# Antibody substitutions at the surface of a Mesorhizobium biotin/lipoyl-containing protein

The target was a biotin/lipoyl-containing protein from Mesorhizobium, or possibly one domain of it: MRSTLKMPKVGDAVDEVVINDIQAKIGAKVVEGQTLFVVETDKSQVEIPAPFGGTVVEILIAVGDDVKTGAPTLVLEV

The starting binder was an antibody Fv: VH: EVQLVESGGGLVQPGGSLRLSCAASGFTFNDYFIHWVRQAPGKGLEWVASILPYDGSTSYADSVKGRFTISADTSKNTAYLQMNSLRAEDTAVYYCARVHLPDSEEVDISVAALGYWGQGTLVTVSS VL: DIQMTQSPSSLSASVGDRVTITCRASQSVKDYFAWYQQKPGKAPKLLIYSADTLESGVPSRFSGSRSGTDFTLTISSLQPEDFATYYCQQSIEYPWTFGQGTKVEIK

Backbone model:
Amino acid sequence: MRSTLKMPKVGDAVDEVVINDIQAKIGAKVVEGQTLFVVETDKSQVEIPAPFGGTVVEILIAVGDDVKTGAPTLVLEV
Amino acid sequence: EVQLVESGGGLVQPGGSLRLSCAASGFTFNDYFIHWVRQAPGKGLEWVASILPYDGSTSYADSVKGRFTISADTSKNTAYLQMNSLRAEDTAVYYCARVHLPDSEEVDISVAALGYWGQGTLVTVSS
Amino acid sequence: DIQMTQSPSSLSASVGDRVTITCRASQSVKDYFAWYQQKPGKAPKLLIYSADTLESGVPSRFSGSRSGTDFTLTISSLQPEDFATYYCQQSIEYPWTFGQGTKVEIK
């Protein structure tokens, strides 16, 4: 099964974040809790962890992108 | 089908030891934390310990640090909770649990909701 | 540690009533928050994750919401099978903590 992971709500007043770093790699296996990418808000950097294990099959974001809460980020095959 | 089956509960005297097992099937064992959550009779839920078999990282509640050890055997798809120096307040049903996997093509990244639970095993610590 | 305080500790209601259970976190847990239902002799069952998202197979009469550190579970029209104890839980940091539970009894 393929799951498209959506950008979580990073903070109550935060509707959009900037992608600072992408640690996930196409074809790589990730485990629950493993950092997928890092986002930047007005106040801080936030690591975004994998919600479950799987294989990265697509990355839909790039470093420097402005990404809204709920927008697709990457696809895992589980 | 994801399944978690606890075993090893029983009656033990204070100061004694037990080892609980959580046999897992239906998923890639290394990739997910296994959590132990306990419930004393008539009481609420208390998180006890967690392990990620992939790298062996562990976390413990303060109430059990130094007395309980969580471990995993990846060749058997089984997590263990070694309980030493048992006390009356450790009397509880012990559950093992794992994060849910939403049945959806689109998933919010927020995590650590426990969707898979075993049926529990009772540990009674009594003189 | 993050304390999760549920209110009320118990309640009685009639079939068809709207039931509201609240949970307050002692500090921000963002959306790393879940609701569970537990019936006697059974393991807890996940109802809601990410504060407001219904788990698959959970009836639509259940809903969750967040306002800051205050979380609410609502049952829009209570059914006999909803007699249970409900727990909230934060998962933003270890130790993971649960609320003390709210027992819902049917009149």
């Amino acid at each position: 099964m393929r799951s498209t992971l959506k950008m979580p709500k990073v903070g109550d007043a935060v509707d959009e974040v900037v992608i600072n770093d992408i640690q996930a790699k196409i074809g790589a296996k990730v485990v629950e809790g493993q950092t997928l990418f890092v986002v930047e808000t007005d106040k801080s950097q936030v690591e975004i962890p994998a919600p479950f294990g799987g294989t990265v099959v697509e990355i839909l974001i790039a470093v420097g992108d402005d990404v809204k809460t709920g927008a697709p980020t990457l696809v895992l095959e589980v | 089908e994801v399944q978690l089956v606890e075993s090893g509960g029983g009656l033990v005297q204070p100061g004694g030891s037990l080892r609980l097992s959580c046999a897992a099937s239906g998923f890639t064992f290394n990739d997910y934390f296994i959590h132990w959550v306990r419930q004393a009779p008539g009481k609420g839920l208390e998180w006890v310990a967690s392990i990620l078999p992939y790298d062996g990282s562990t976390s413990y509640a303060d109430s059990v640090k130094g007395r309980f050890t969580i471990s995993a055997d990846t060749s058997k798809n089984t997590a263990y909770l070694q309980m030493n120096s048992l006390r009356a307040e450790d009397t509880a049903v012990y559950y093992c649990a794992r994060v849910h996997l939403p049945d959806s093509e689109e998933v919010d990244i927020s995590v650590a909701a426990l969707g898979y639970w075993g049926q529990g095993t009772l540990v009674t610590v009594s003189s | 540690d993050i304390q999760m305080t549920q209110s009320p500790s118990s309640l009685s209601a009639s079939v068809g009533d709207r039931v509201t259970i609240t949970c307050r976190a002692s500090q921000s847990v963002k959306d790393y928050f879940a609701w569970y239902q537990q019936k006697p002799g059974k393991a807890p069952k996940l109802l809601i994750y990410s504060a407001d998202t219904l788990e698959s197979g959970v009836p639509s009469r259940f809903s969750g919401s967040r306002s800051g550190t205050d979380f609410t579970l609502t049952i829009s029209s209570l059914q006999p099978e909803d007699f249970a104890t409900y727990y909230c839980q934060q998962s933003i940091e270890y130790p993971w903590t649960f609320g003390q539970g709210t027992k819902v009894e049917i009149k």

Residues are numbered sequentially along each chain. The site included the target's N-terminal strand, the loop running on to Asp12, and a patch formed by Lys29, Val31, Glu32, Phe52 and Gly53. Heavy-chain CDR-H3 lay along the strand, CDR-H1 and CDR-H2 met the patch, and the light chain reached Asp12.

All structures and binding effects described here were computed, not measured. Each mutant was built on and compared with the incumbent, the best design up to that point.

## The heavy chain around target Val31, Glu32 and Phe52

Heavy-chain T28S/P102V replaced a threonine that grazed target Lys29 and a proline that rested on target Phe52. The pair was expected to hurt binding, and the starting design remained the incumbent. The complex could not be modelled with confidence. Losing the proline may have loosened CDR-H3, but the two effects could not be separated.

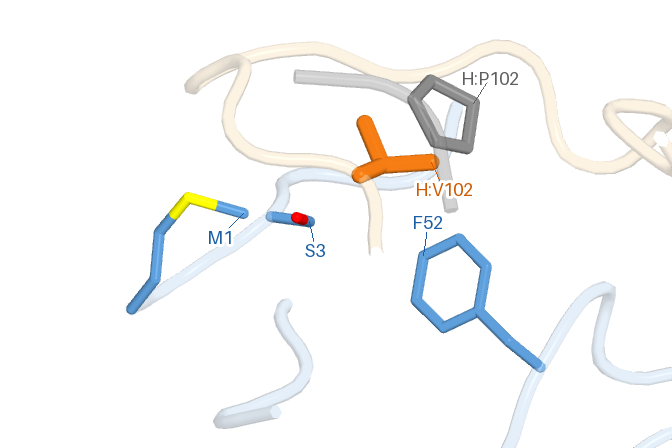
Heavy-chain P102V beside target Met1, Ser3 and Phe52, with the old side chain in gray, the new in orange and target residues in blue. These views use one predicted model apiece and draw its polar contacts as dashes; the text follows the consensus of the predictions, so the two can differ.

Heavy-chain D31N neutralized an aspartate that formed a salt bridge with target Lys29, touched Val31 and shared a backbone hydrogen bond with Glu32. This was expected to hurt and was not kept. No reliable pose emerged. Since asparagine has nearly the same shape, the missing charge was the likely cause.

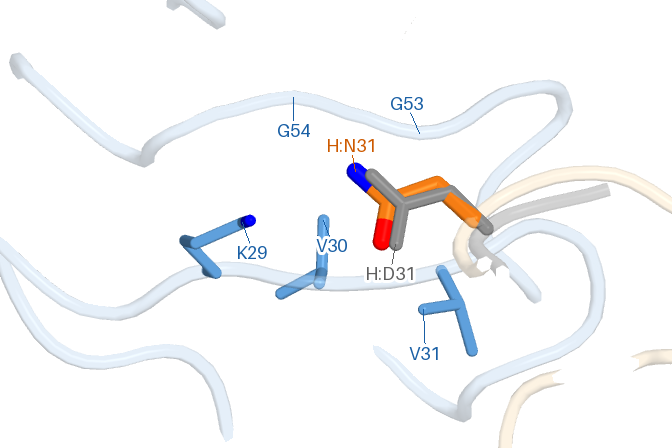
Heavy-chain D31N with target Lys29, Val30, Val31, Gly53 and Gly54.

Heavy-chain Y54F removed the hydroxyl from a ring lying against target Val31. Predicted binding was essentially unchanged, so the tyrosine stayed. Phenylalanine made the same contact, suggesting that the hydroxyl added little against this nonpolar side chain.

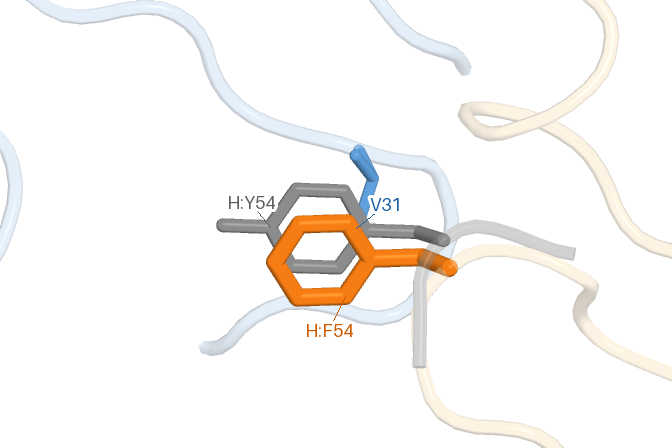
Heavy-chain Y54F against target Val31.

Heavy-chain Y32P replaced a tyrosine that contacted target Glu32, Phe52 and Gly53 and hydrogen-bonded to the Gly53 backbone. It was expected to make little difference, and the incumbent stood. Proline only brushed Glu32, and heavy-chain Leu101 lost target Val78, while heavy-chain Asp31 gained Gly53. That gain, or a stiffer loop, may have offset the losses.

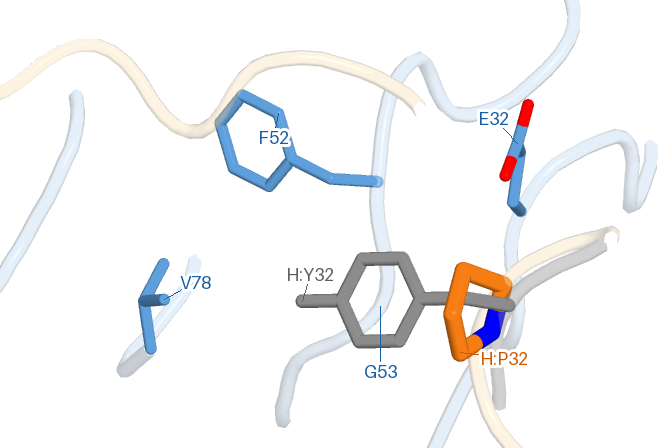
Heavy-chain Y32P with target Glu32, Phe52, Gly53 and Val78.

Heavy-chain H35R altered a histidine that had no consistent contact with the target. The substitution was expected to help greatly, and this mutant became the incumbent. The longer, positively charged side chain formed a salt bridge with target Glu32, probably the main gain, as that acid already lay against heavy-chain Phe33 and Val99. Heavy-chain Asp31 also packed against target Lys29, while heavy-chain Tyr32 came away from Glu32.

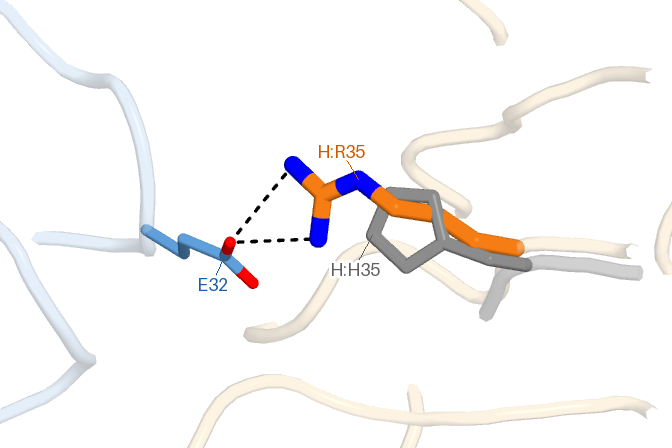
Heavy-chain H35R and target Glu32.

On this background, heavy-chain Y32M replaced the tyrosine, which still touched target Phe52 and hydrogen-bonded to Gly53. Methionine was expected to hurt and was dropped. It retained only Phe52, and heavy-chain Pro102 lost its own contact with that ring. Because proline had been tolerated earlier, the lost hydrogen bond seemed an incomplete explanation; methionine's flexibility or the changed background may have mattered.

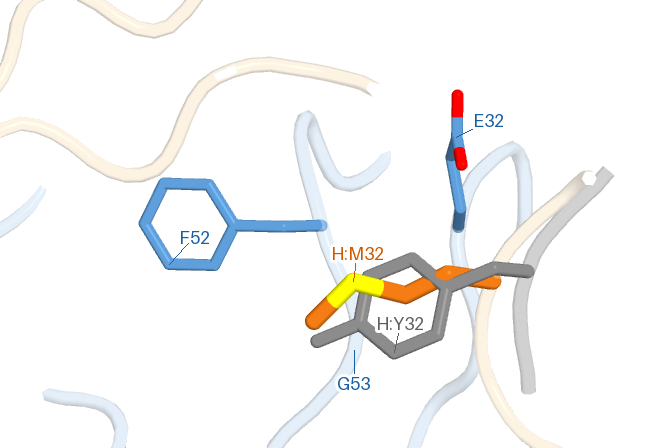
Heavy-chain Y32M with target Glu32, Phe52 and Gly53.

## The target's N-terminal strand and Pro8

Heavy-chain D103F/E106S removed two acids, the first skimming target Met1 and the second lying against target Lys6. Together they were expected to hurt severely and were discarded. Phe103 settled against Met1, but Ser106 made only faint contact with Ser3, Thr4 and Lys6. Losing a long acidic side chain beside the lysine was a plausible cause, although neither substitution was tested alone.

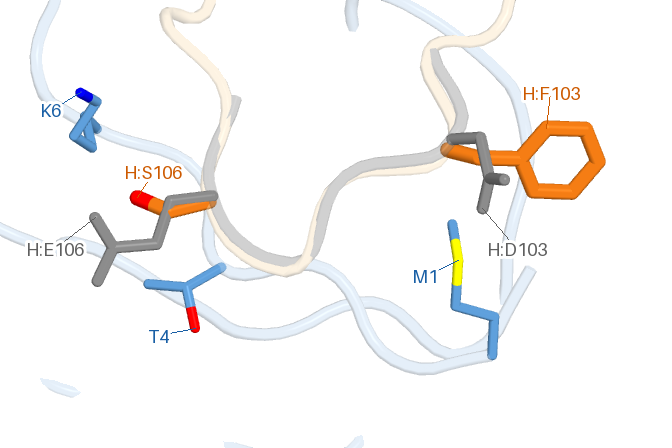
Heavy-chain D103F/E106S with target Met1, Thr4 and Lys6.

Light-chain Y32L exchanged a tyrosine in marginal contact with target Pro8. The change was expected to hurt, and the tyrosine was retained. Leucine made no lasting contact with the target. Aromatic rings pack well against proline, and the shorter side chain probably fell out of reach.

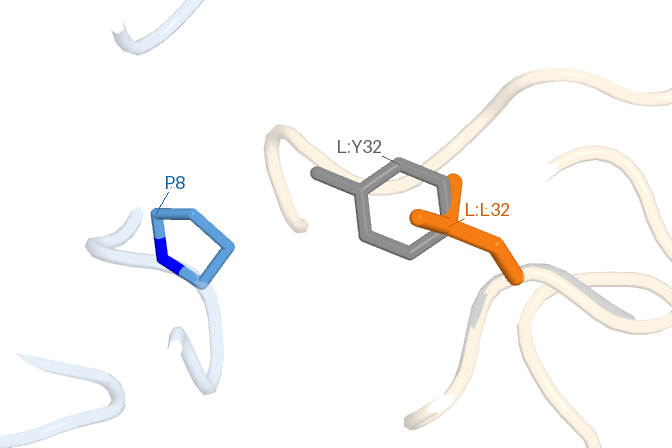
Light-chain Y32L near target Pro8.

Heavy-chain D108W enlarged a residue that had only glancing contact with target Lys6, Met7 and Pro8. Tryptophan was expected to help and joined Arg35 in the incumbent. It packed against all of these and extended to target Thr69 and Gly70. Its broad ring apparently covered a surface that the small, charged aspartate had left exposed.

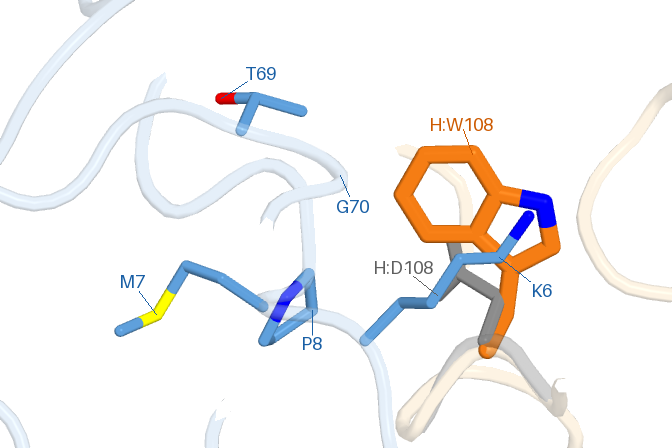
Heavy-chain D108W with target Lys6, Met7, Pro8, Thr69 and Gly70.

## CDR-H1 at target Glu32

Heavy-chain F33R replaced a phenylalanine that lay against target Glu32 and hydrogen-bonded to it through the backbone. It was expected to hurt substantially and was not adopted. Arginine preserved both interactions but formed no salt bridge, and heavy-chain Ile109 lost target Pro51. With heavy-chain Arg35 already paired to the glutamate, another positive charge may have brought repulsion without a partner of its own.

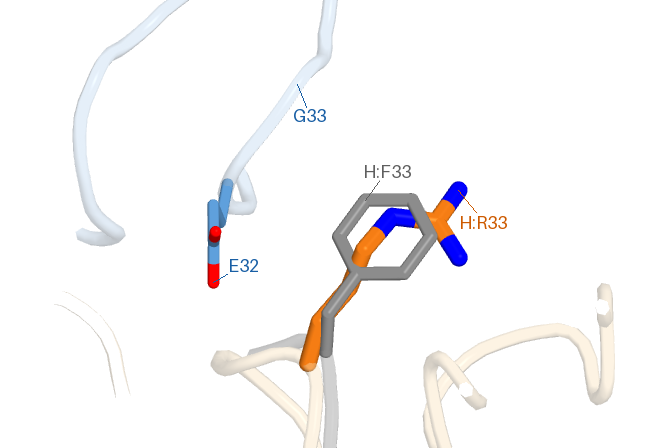
Heavy-chain F33R beside target Glu32 and Gly33.

## CDR-H3 and CDR-L1 along the target's N-terminal segment

The next mutant combined heavy-chain S104D with light-chain K30Y. The serine had lightly touched target Met1, Arg2 and Ser3, while the lysine lay against target Val10 and hydrogen-bonded to its backbone. The combination was expected to help, and both substitutions were carried forward. Asp104 merely grazed Ser3, whereas Tyr30 spread across target Lys9, Val10, Gly11 and Asp12. Heavy-chain Glu106 also gained target Thr4, and light-chain Tyr32 closed onto Pro8. A flat ring plausibly suited this glycine-containing loop, but its share of the benefit was not isolated.

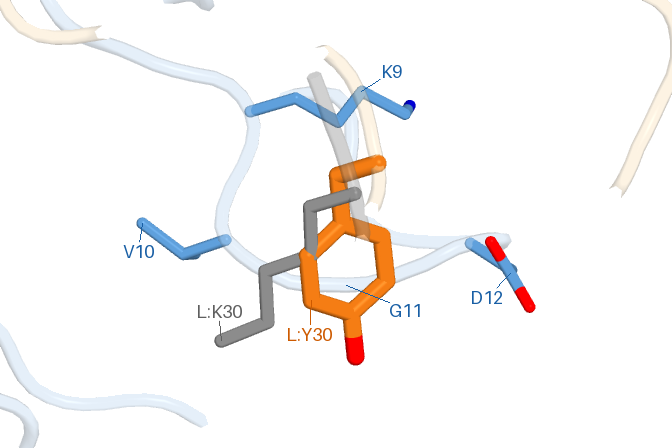
Light-chain K30Y with target Lys9, Val10, Gly11 and Asp12.

Heavy-chain S110K lengthened a serine at the fringe of target Pro8. This was expected to hurt badly, leaving the incumbent in place. The mutant gave no dependable pose, so contacts could not explain the result. A long, charged side chain may not have fitted there.

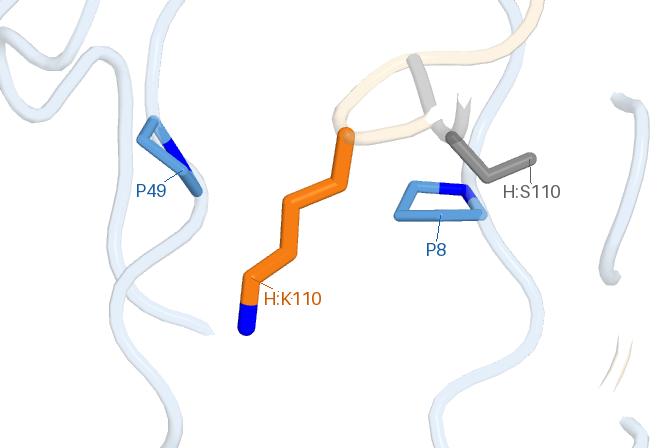
Heavy-chain S110K with target Pro8 and Pro49.

Heavy-chain L101F altered a leucine nestled against target Met1, Phe52 and Val78. Although conservative, it was expected to hurt greatly and was rejected. Phenylalanine touched the same residues, but heavy-chain Glu106 lost target Thr4, and light-chain Ser28 lost a hydrogen bond to target Asp12. These distant losses suggested that the bulkier ring shifted the antibody's seating.

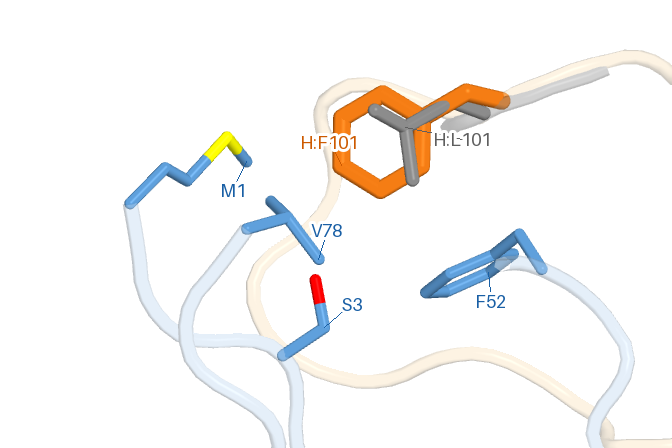
Heavy-chain L101F among target Met1, Ser3, Phe52 and Val78.

Light-chain Y30F took the hydroxyl from the tyrosine spanning target Lys9 to Asp12. Its removal was expected to hurt, so Tyr30 stayed. Phenylalanine kept Lys9, Val10 and Gly11 but missed Asp12, and heavy-chain Ile109 lost target Pro51. The hydroxyl probably supplied reach and a polar tip near the acid, although no hydrogen bond was seen.

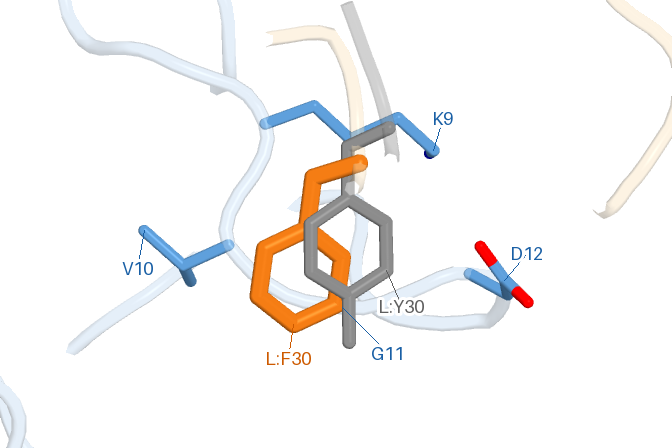
Light-chain Y30F along target Lys9, Val10, Gly11 and Asp12.

## Target Val31, Lys9 and the strand backbone

Heavy-chain Y54H was paired with light-chain D31N, changing the ring on target Val31 and an aspartate in slight contact with target Lys9. The pair was expected to hurt severely and was set aside. His54 still met Val31, but Asn31 had no stable contact. Light-chain Tyr32 lost target Pro8, while heavy-chain Asp103 gained target Met1. Either the smaller, more polar ring or the loss of charge near Lys9 could have been responsible.

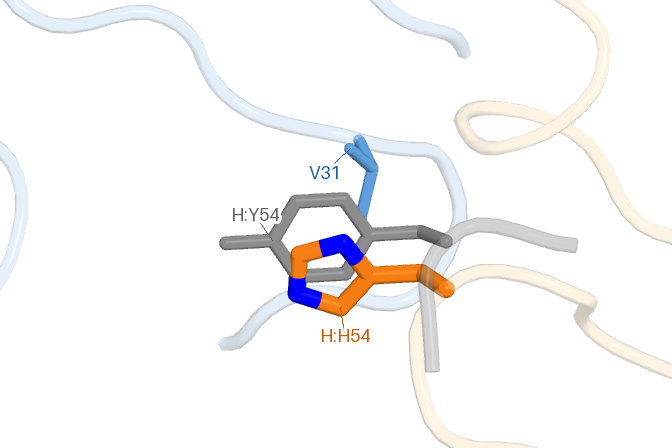
Heavy-chain Y54H against target Val31.

Heavy-chain V107L enlarged a valine that touched target Phe52 and formed backbone hydrogen bonds with Thr4 and Lys6. Leucine was expected to hurt greatly and was not retained. It preserved those interactions and reached target Ser3, to which heavy-chain Asp104 gained a backbone hydrogen bond. However, heavy-chain Glu106 lost Thr4 and Lys6, and Trp108 lost Pro8. The compact, β-branched valine probably suited the strand pairing better, letting its neighbors lie close to the target.

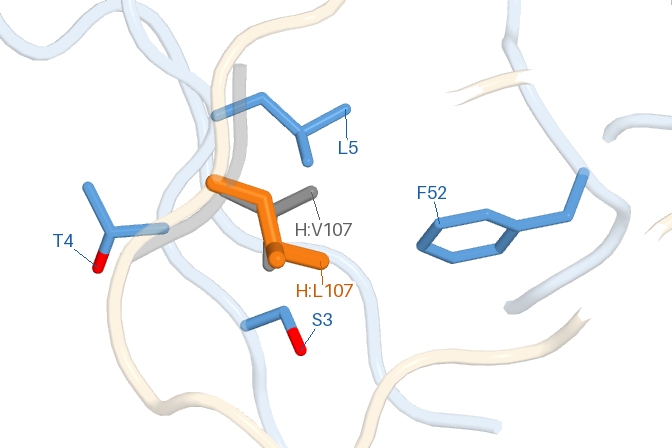
Heavy-chain V107L with target Ser3, Thr4, Leu5 and Phe52.

## What the target wants from a binder

The best design carried heavy-chain H35R/S104D/D108W and light-chain K30Y. Its interface was modelled with confidence, and it was predicted to bind far better than the starting Fv.

Its sequences were: VH: EVQLVESGGGLVQPGGSLRLSCAASGFTFNDYFIRWVRQAPGKGLEWVASILPYDGSTSYADSVKGRFTISADTSKNTAYLQMNSLRAEDTAVYYCARVHLPDDEEVWISVAALGYWGQGTLVTVSS VL: DIQMTQSPSSLSASVGDRVTITCRASQSVYDYFAWYQQKPGKAPKLLIYSADTLESGVPSRFSGSRSGTDFTLTISSLQPEDFATYYCQQSIEYPWTFGQGTKVEIK

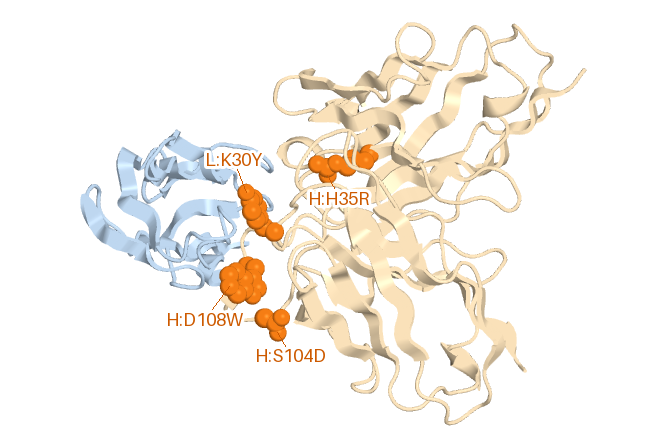
The final complex, with the target in pale blue, the binder in pale orange and side chains differing from the start as orange spheres.

The predictions favored a CDR-H3 paired with the target's N-terminal strand through the backbones of heavy-chain Glu105, Val107 and Ile109. Its nonpolar side chains needed the right size: Leu101 and Val107 against target Phe52, and a broad Trp108 across target Lys6 to Pro8, Thr69 and Gly70.

They also favored specific charge pairs, heavy-chain Arg35 with target Glu32 and heavy-chain Asp31 with target Lys29. Light-chain Arg66 paired with target Asp12 but was never varied. Tyrosine was preferred at light-chain 30, over the target's Lys9–Asp12 loop, and at light-chain 32, against Pro8. Either tyrosine or phenylalanine served at heavy-chain 54.

The predictions argued against extra bulk at heavy-chain 101 and 107, lysine at 110, arginine in place of Phe33 alongside Arg35, and methionine at 32. Replacing heavy-chain Pro102 or Glu106, or light-chain Asp31, also looked risky, although each was changed only together with another substitution.